The binder covered a largely hydrophobic surface, edged with charged residues, across the helices of a disease resistance N-terminal domain-containing protein from Solanoideae. It was a 75-residue minibinder whose first helix supplied most of the nonpolar contacts, while its second ran along the edge of the site. All structures and effects on binding described here were computed, not measured.

Target sequence: MAEAFLQILLDKLTSVIREELGLLFGFENEFKRLSDMFSAIQEVLEDAQEKQLKDKTIKNWLKKLNVAAYDIDDILDECKTEATRFEQSRLGLYHPGIITFRHKIGKRMKEMTEKLDAIDEERRKFPLDERIVERQTARRETGAHLK

Starting binder sequence: MSAFTGEVIIMIFLWLAKALLDFMEGVYESMKRSGASEEELERFRRRYRRVVRQYREEKRRLERRLRRREEEEES

Structure prediction before any mutation:
């Protein structure tokens, strides 16, 4: 079941990419690279199979992803609503409200990313180098010495 | 308008990719505990590292784009 949820989530996001790419000329290279990246992630997850779905840590992560999917849907809905509003105005190319709205969304996405990300980037470096030297570096949390 | 929408969509997908990469790290640790072969672990690490590099490049590209817009909006 948890694996099926991941598949459903990835299918939904891939569908959003395909639907929105027709509206987003100028980003074709970016979205192709993102699509390739998600395909690679999906392949790795399919190899990692059902044995891992019994792990409580993995189940907890799936709960976090499920909550995040709702946040993503909300943000996409807001973007579609604001894009429609700006199209109707015909003045929206320079509309001050679009700048403020865009800044809000970017800030929110940065906050969500940073909350999930800050310590995990240092942890991901450990699988690339499993030597003792990395353990010594890992004891130094970001900014612990530089406060 | 289309640049704004494209940037937001890129942000969303990078956010999701980061969350999925963190999930993959948990999967890797579970594979080790379950006694996966060294060949399986090496293959997973190689694929994982490749995705991390892609993610970091795209994240850096987006951060530069957002910084430039922030500077333009302040002037």
């Amino acid at each position: 079941m948890a694996e099926a949820f991941l598949q459903i989530l990835l299918d939904k996001l891939t569908s959003v990419i395909r639907e929105e790419l027709g509206l987003l000329f100028g980003f074709e290279n970016e979205f192709k690279r993102l699509s390739d990246m998600f395909s690679a992630i999906q392949e790795v997850l399919e190899d990692a199979q059902e044995k891992q779905l019994k792990d409580k840590t993995i189940k907890n992560w799936l709960k976090k992803l499920n909550v995040a999917a709702y946040d993503i849907d909300d943000i996409l809905d807001e973007c579609k609503t604001e894009a429609t509003r700006f199209e109707q105005s015909r003045l929206g190319l320079y509309h001050p409200g679009i700048i403020t709205f865009r800044h809000k969304i970017g800030k929110r996405m940065k906050e969500m990313t940073e909350k999930l990300d800050a310590i995990d980037e240092e942890r991901r470096k450990f699988p690339l180098d499993e030597r003792i030297v990395e353990r010594q570096t890992a004891r130094r949390e970001t900014g612990a010495h530089l406060k | 308008m289309s640049a704004f929408t494209g940037e937001v969509i890129i942000m969303i997908f990078l956010w999701l990719a980061k969350a999925l990469l963190d999930f993959m790290e948990g999967v890797y640790e579970s594979m080790k505990r379950s006694g996966a072969s060294e060949e399986e672990l090496e293959r997973f690490r190689r694929r994982y590292r490749r995705v991390v590099r892609q993610y970091r490049e795209e994240k850096r590209r987006l951060e530069r784009r957002l910084r430039r817009r922030e500077e333009e909006e302040e002037s």

Each variant was built on the incumbent, the best design up to that point. The first carried F13→Q and L16→P in the binder's first helix. F13 had touched target L13, I17, L34 and F38, and L16 had met target L13 and F38. The predicted loss was large. The binder shifted, Q13 kept only target L34, and P16 made little contact. A polar amide among nonpolar residues and a helix-breaking proline could each have been responsible.

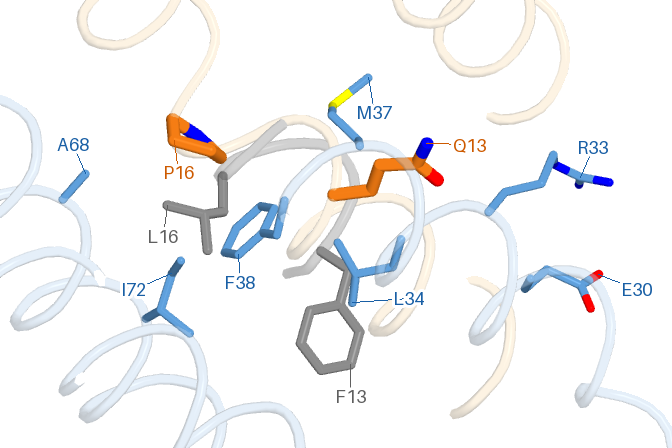
F13→Q and L16→P near target L34, F38 and A68, with old side chains in gray, new ones in orange and target residues in blue. Dashes in these pictures mark polar contacts in a single prediction; the text follows the consensus of the predictions, so the two can differ.

M24→L replaced a methionine lying against target I41 and V44, and Y48→F a second-helix tyrosine with no stable partner. The prediction was essentially unchanged, and the starting design stayed. L24 met target V44 and L45, and F48 reached target L128. Both replacements were conservative and probably traded comparable contacts.

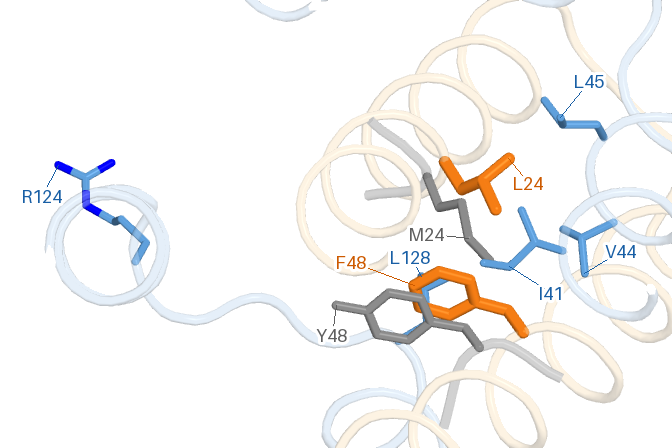
M24→L and Y48→F with target I41, V44, L45 and L128.

W15→K and A19→L altered the middle of the first helix. W15 had rested on target A68, I72, M112 and L116, while A19 only grazed target W61 and L65. This variant came out ahead in the prediction and became the incumbent. In a shifted pose, K15 touched target T113 and formed a salt bridge with D117, and L19 reached target W61, L116 and D120. The charge pair, the fuller packing or both may have helped.

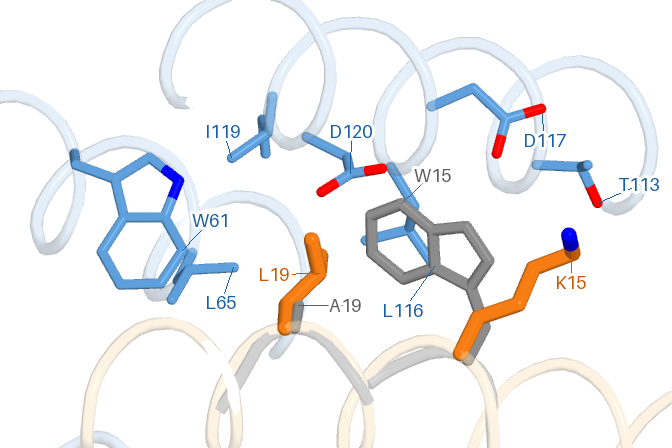
W15→K and A19→L with target W61, T113, L116 and D117, the old binder overlaid on the new pose.

Next, F13→I was paired with E40→R. The binder's F13 had contacted target V16, I17, L34, F38, I72 and L76; E40, on the second helix, had no regular contact. The modelled interface improved, and both replacements were kept. The binder moved again, setting I13 against target L13, V16, I17, L21 and L34, while R40 brushed target D47 and Q49. A smaller nonpolar side chain may have seated better, and the charge reversal may have suited the acidic D47.

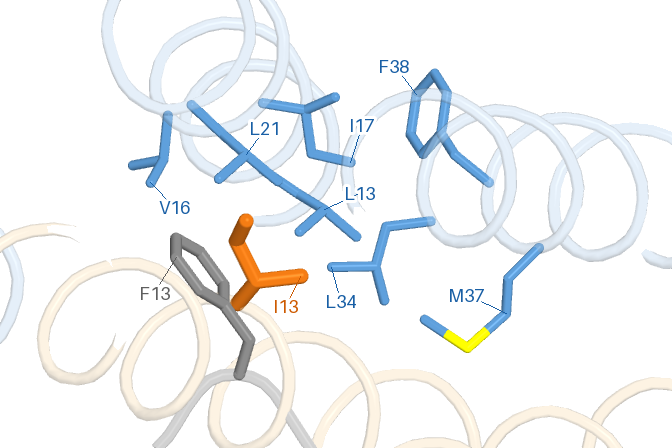
F13→I among target L13, V16, I17, L21 and L34.

I13→F put the ring back where isoleucine had met the target patch from L13 to L34, and Y55→Q replaced a second-helix residue that skimmed target M37. The result was a predicted loss. F13 took up target F38, I72 and L76 in place of V16, I17 and L21, and Q55 lay against target M37. This was consistent with a preference for isoleucine over phenylalanine, though Q55 could have shared the cost.

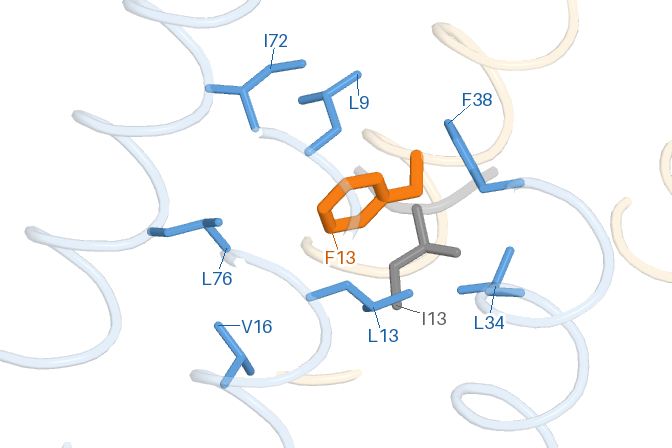
I13→F with target L13, L34, F38, I72 and L76.

Another variant combined S30→V on the first helix with R47→K and R49→E on the second. Of the old residues, only R47 had a consistent partner, through a salt bridge to target D47. The variant fell far behind in the prediction. It could not be placed reliably on the target, so there were no new contacts to explain the loss.

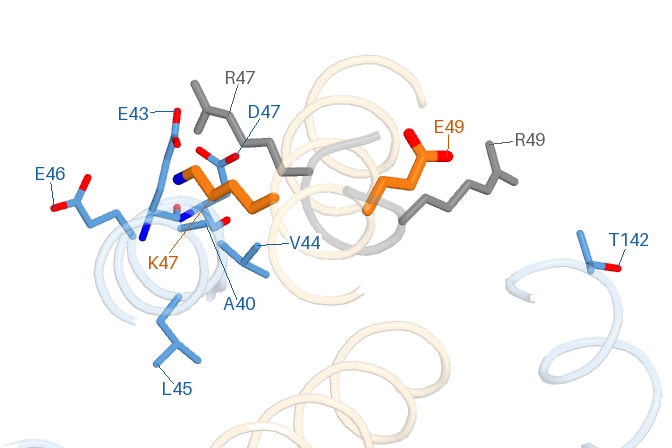
R47→K and R49→E overlaid on the earlier pose, near target E43, V44 and D47.

Near the binder's N-terminus, A3→P and G6→N replaced small residues in glancing contact with target F27 and, for G6, target L24. The modelled interface deteriorated sharply. N6 hydrogen-bonded to the backbone of target F25 and lay against F25 and F27, but P3 found no partner and binder M1 left target A83. These contacts hardly explained so large a loss; proline may have disturbed the start of the helix.

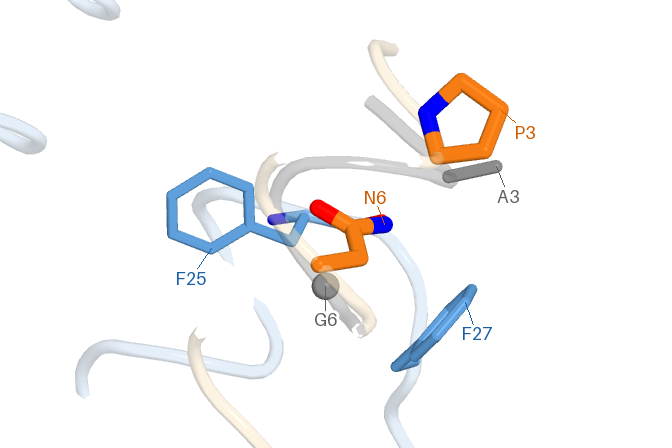
G6→N and A3→P beside target F25 and F27, the old binder overlaid on the new pose.

In the same stretch, F4→H changed a ring that had touched target F101, R102 and I105, and G6→S changed the glycine beside target L24 and F27. The prediction stayed about level, and neither was adopted. H4 had no lasting contact, while S6 met target F27 and hydrogen-bonded to the backbone of F25. Either the F4 contacts mattered little or serine made up for them.

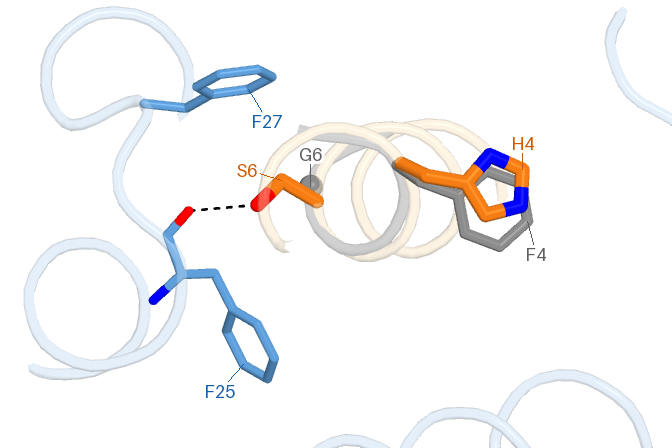
G6→S and F4→H with target F25 and F27, the old binder overlaid on the new pose.

G6→M put a long side chain at that lightly engaged position, alongside S34→H at a first-helix site without a target partner. This pair came out behind in the prediction. M6 reached target F27 and F31, and H34 grazed target Q52 and D55. However, the pose shifted, with binder I10 losing target F27 and E30 and binder F23 losing target L6. The new packing may have come at the expense of existing contacts.

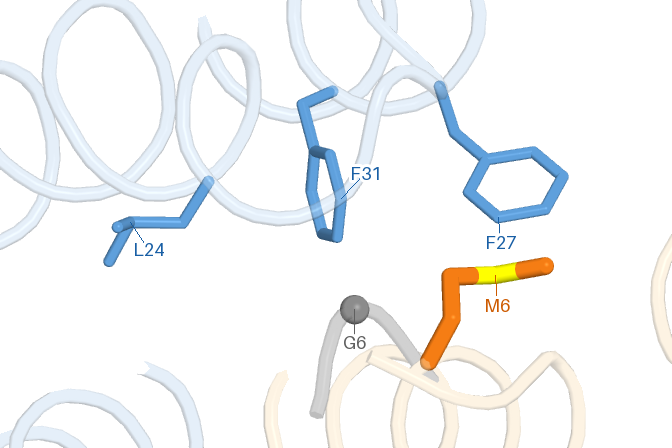
G6→M with target L24, F27 and F31.

I13→M, L16→R and V51→L came together. I13 had occupied the patch around target I17 and L34, L16 had touched target L13 and I72, and V51, on the second helix, target A40 and I41. A large predicted loss followed. With the binder displaced, M13 met target F31, L34 and F38, and L51 met target M37 and I41. R16 kept leucine's nonpolar neighbours, so burial of an unpaired charge was a plausible cause.

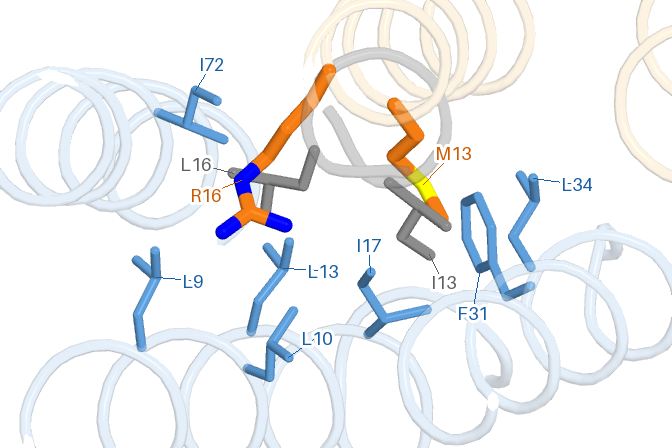
L16→R and I13→M with target L13, F31, L34 and I72.

G6→I, L16→F and G26→I enlarged three residues along the first helix. G6 had skimmed target L24 and F27, L16 had lain against target L13 and I72, and G26 had lacked a partner. The modelled interface improved, making this the incumbent. In the adjusted pose, I6 met target F27 and F31, F16 sat among target F38, L65, A68, A69 and I72, and I26 reached target L53, I58 and W61. Fuller hydrophobic packing probably helped, though no single replacement could be credited.

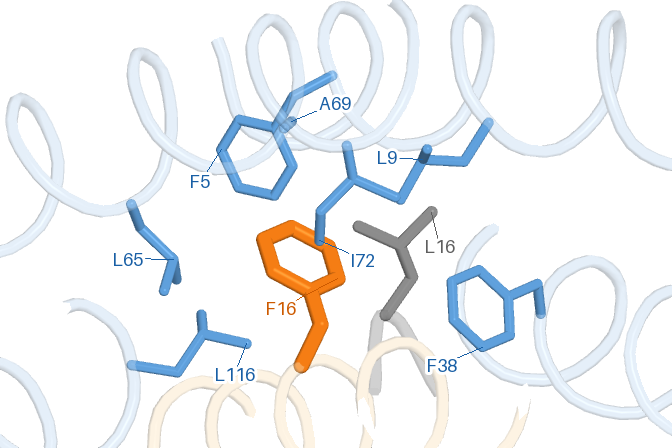
L16→F among target F38, L65, A69 and I72.

The next variant carried V27→D, Y28→W and R65→F. V27 had touched target L45 and E50, Y28 target L146, and R65 target F27, with a salt bridge to E30. The prediction put it behind. The binder shifted, D27 paired with target K51, W28 hydrogen-bonded to target D129 and met R131 and I132, and F65 lay on target F25. These contacts apparently did not repay the loss of the valine's packing and the arginine's charge pair.

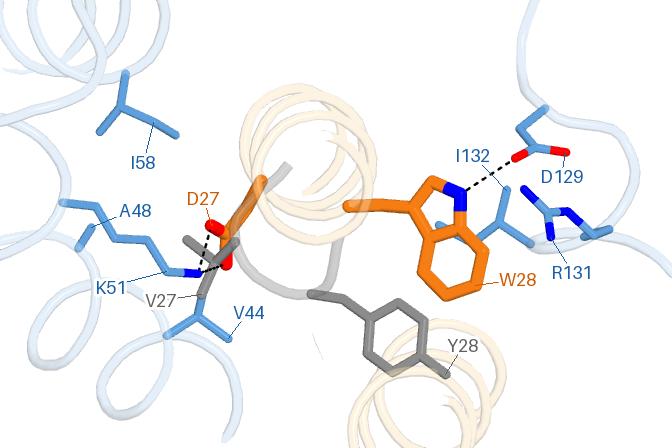
V27→D and Y28→W with target V44, K51, D129 and I132.

I6→L changed the branching of the residue against target F27 and F31, while F16→L removed the ring from the pocket between target F38 and I72. The modelled interface deteriorated greatly. Binder L6 kept the same partners, but L16 touched only target L13 and I72, giving up F38, L65, A68 and A69. That pointed to the ring as important, although an effect at position 6 could not be excluded.

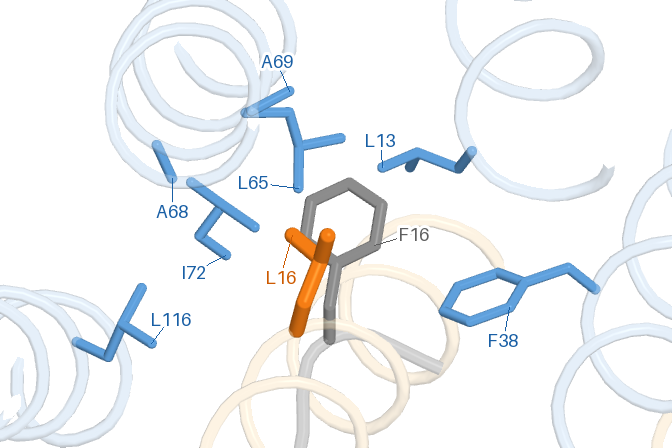
F16→L with target L13, F38, L65, A68, A69 and I72.

On the second helix, Y48→W and Y55→H replaced tyrosines that had respectively rested on target L146 and brushed target M37. They brought a predicted loss. W48 only skimmed target V44, H55 settled against target M37, and binder E25 also lost target L146 as the pose moved. The bulkier indole may have fitted poorly beside the target's C-terminal loop.

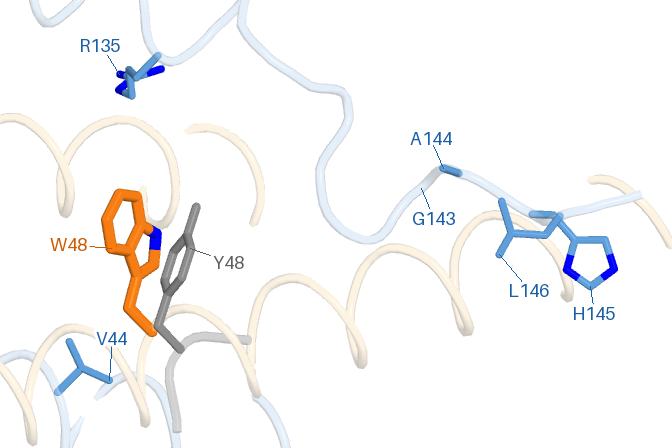
Y48→W near target V44, H145 and L146.

I12→A shortened a first-helix residue touching target I72, M109 and M112. With it came E25→V and K32→R, where the old residues had met target L146 and grazed target K147, respectively. No clear predicted change resulted, and the incumbent stayed. A12 kept only target M109, V25 found target L128, E130 and V133, and R32 had no stable contact. New packing in the shifted pose, including binder I9 on target I105, may have offset the losses.

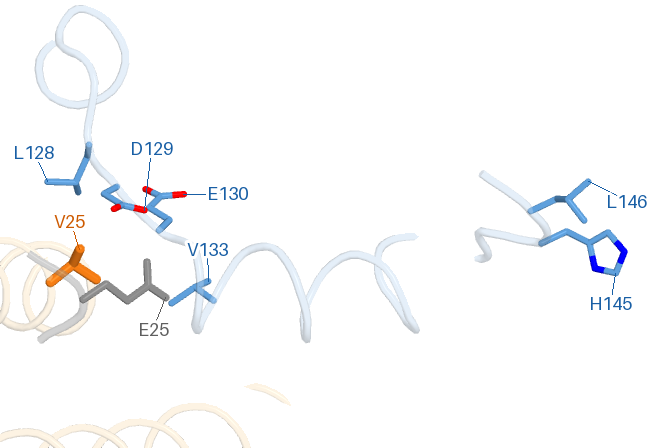
E25→V with target L128, E130, V133 and L146.

I13→L altered the residue now lying on target L34 and F38, and R49→E reversed a second-helix charge with no regular partner. The variant roughly tied with the incumbent in the prediction and was not retained. Binder L13 kept both contacts, and E49 remained unengaged. Position 13 seemed to accept either isomer, and R49→E alone looked an unlikely cause of the large loss seen earlier with S30→V and R47→K.

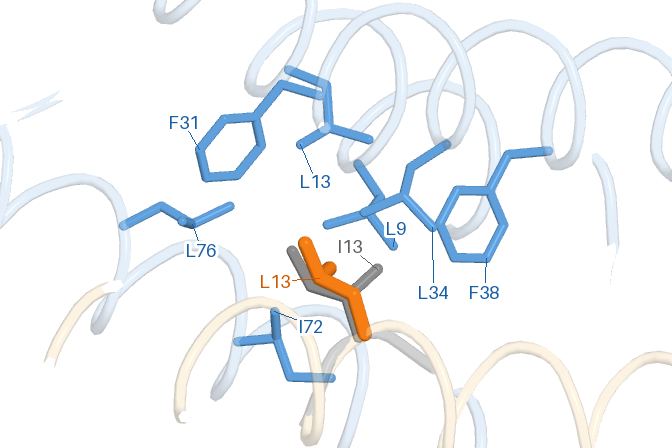
I13→L with target F31, L34 and F38.

K15→Y and L19→M revisited the middle of the first helix. K15 had touched target T113 and L116 and paired with D117, while L19 had met target L65, I119 and D120. This variant came out far behind in the prediction. The binder moved, leaving Y15 without a steady partner and M19 against target L65 and A68. Losing both the salt bridge and the packing along that target helix was the likely reason.

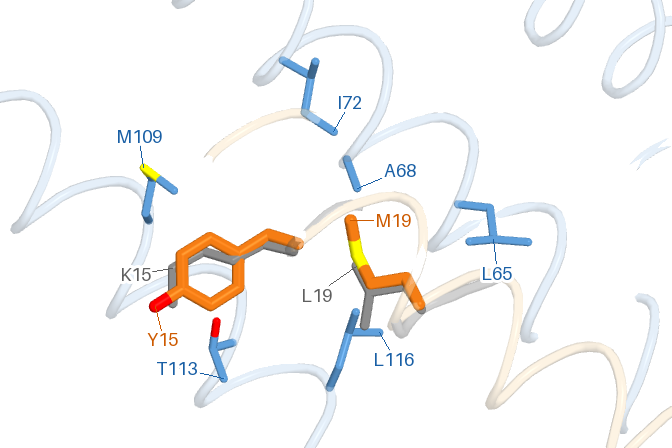
L19→M and K15→Y with target L65, A68, T113 and L116, the old binder overlaid on the new pose.

R47→Q and E58→L neutralized two second-helix residues. R47 had formed salt bridges with target E43 and D47, and E58 with target R33. The modelled interface deteriorated. Q47 hydrogen-bonded to target E43 and still touched V44, while L58 lay against target E30, R33, L34 and M37. Neutral contacts seemed a poor substitute for charge pairs along this edge, though the two effects were not separated.

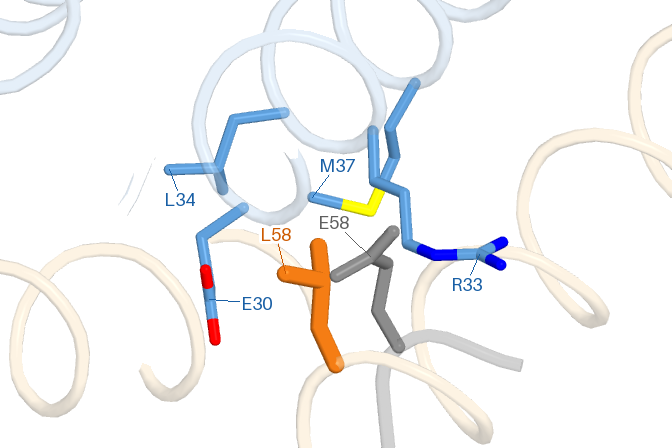
E58→L with target E30, R33, L34 and M37.

The best design overall was the variant that added G6→I, L16→F and G26→I to the earlier W15→K, A19→L, F13→I and E40→R. It came out far ahead of the starting binder in the prediction, with a confidently modelled interface.

Final binder sequence: MSAFTIEVIIMIILKFAKLLLDFMEIVYESMKRSGASEERLERFRRRYRRVVRQYREEKRRLERRLRRREEEEES

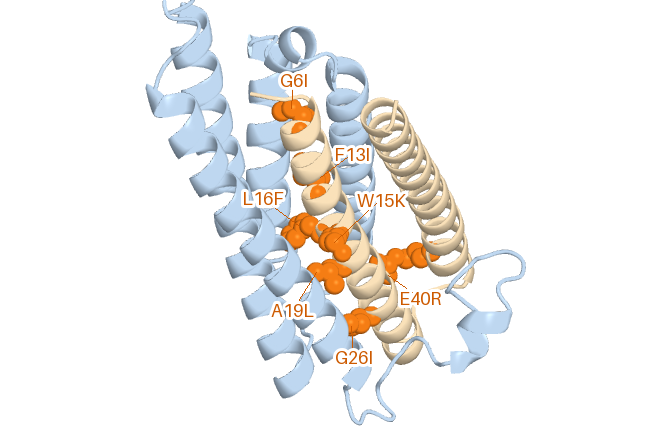
The final complex, with the target in pale blue, the binder in pale orange and side chains that differ from the start as orange spheres.

Against this target, the predictions favored a long hydrophobic face on the binder's first helix. At its centre were phenylalanine at position 16, between target F38, L65 and I72, and isoleucine or leucine at 13, against target L34 and F38. Isoleucines at 6 and 26 extended it toward target F27 and W61, supported by binder L19, F23 and V27. Around that face, the predictions favored complementary charges: binder K15 with target D117, binder R47 with target E43 and D47, binder E58 with target R33, and binder R65 with target E30.

The predictions disfavored variants that put proline in the first helix, placed polar or charged side chains at 13, 16 or 27, removed the ring at 16, or gave up those salt bridges. Extra bulk was not enough in itself, as the variants with methionine at 6 and tryptophan at 48 suggested. Because replacements always came in groups, each of these preferences remained an inference about its position.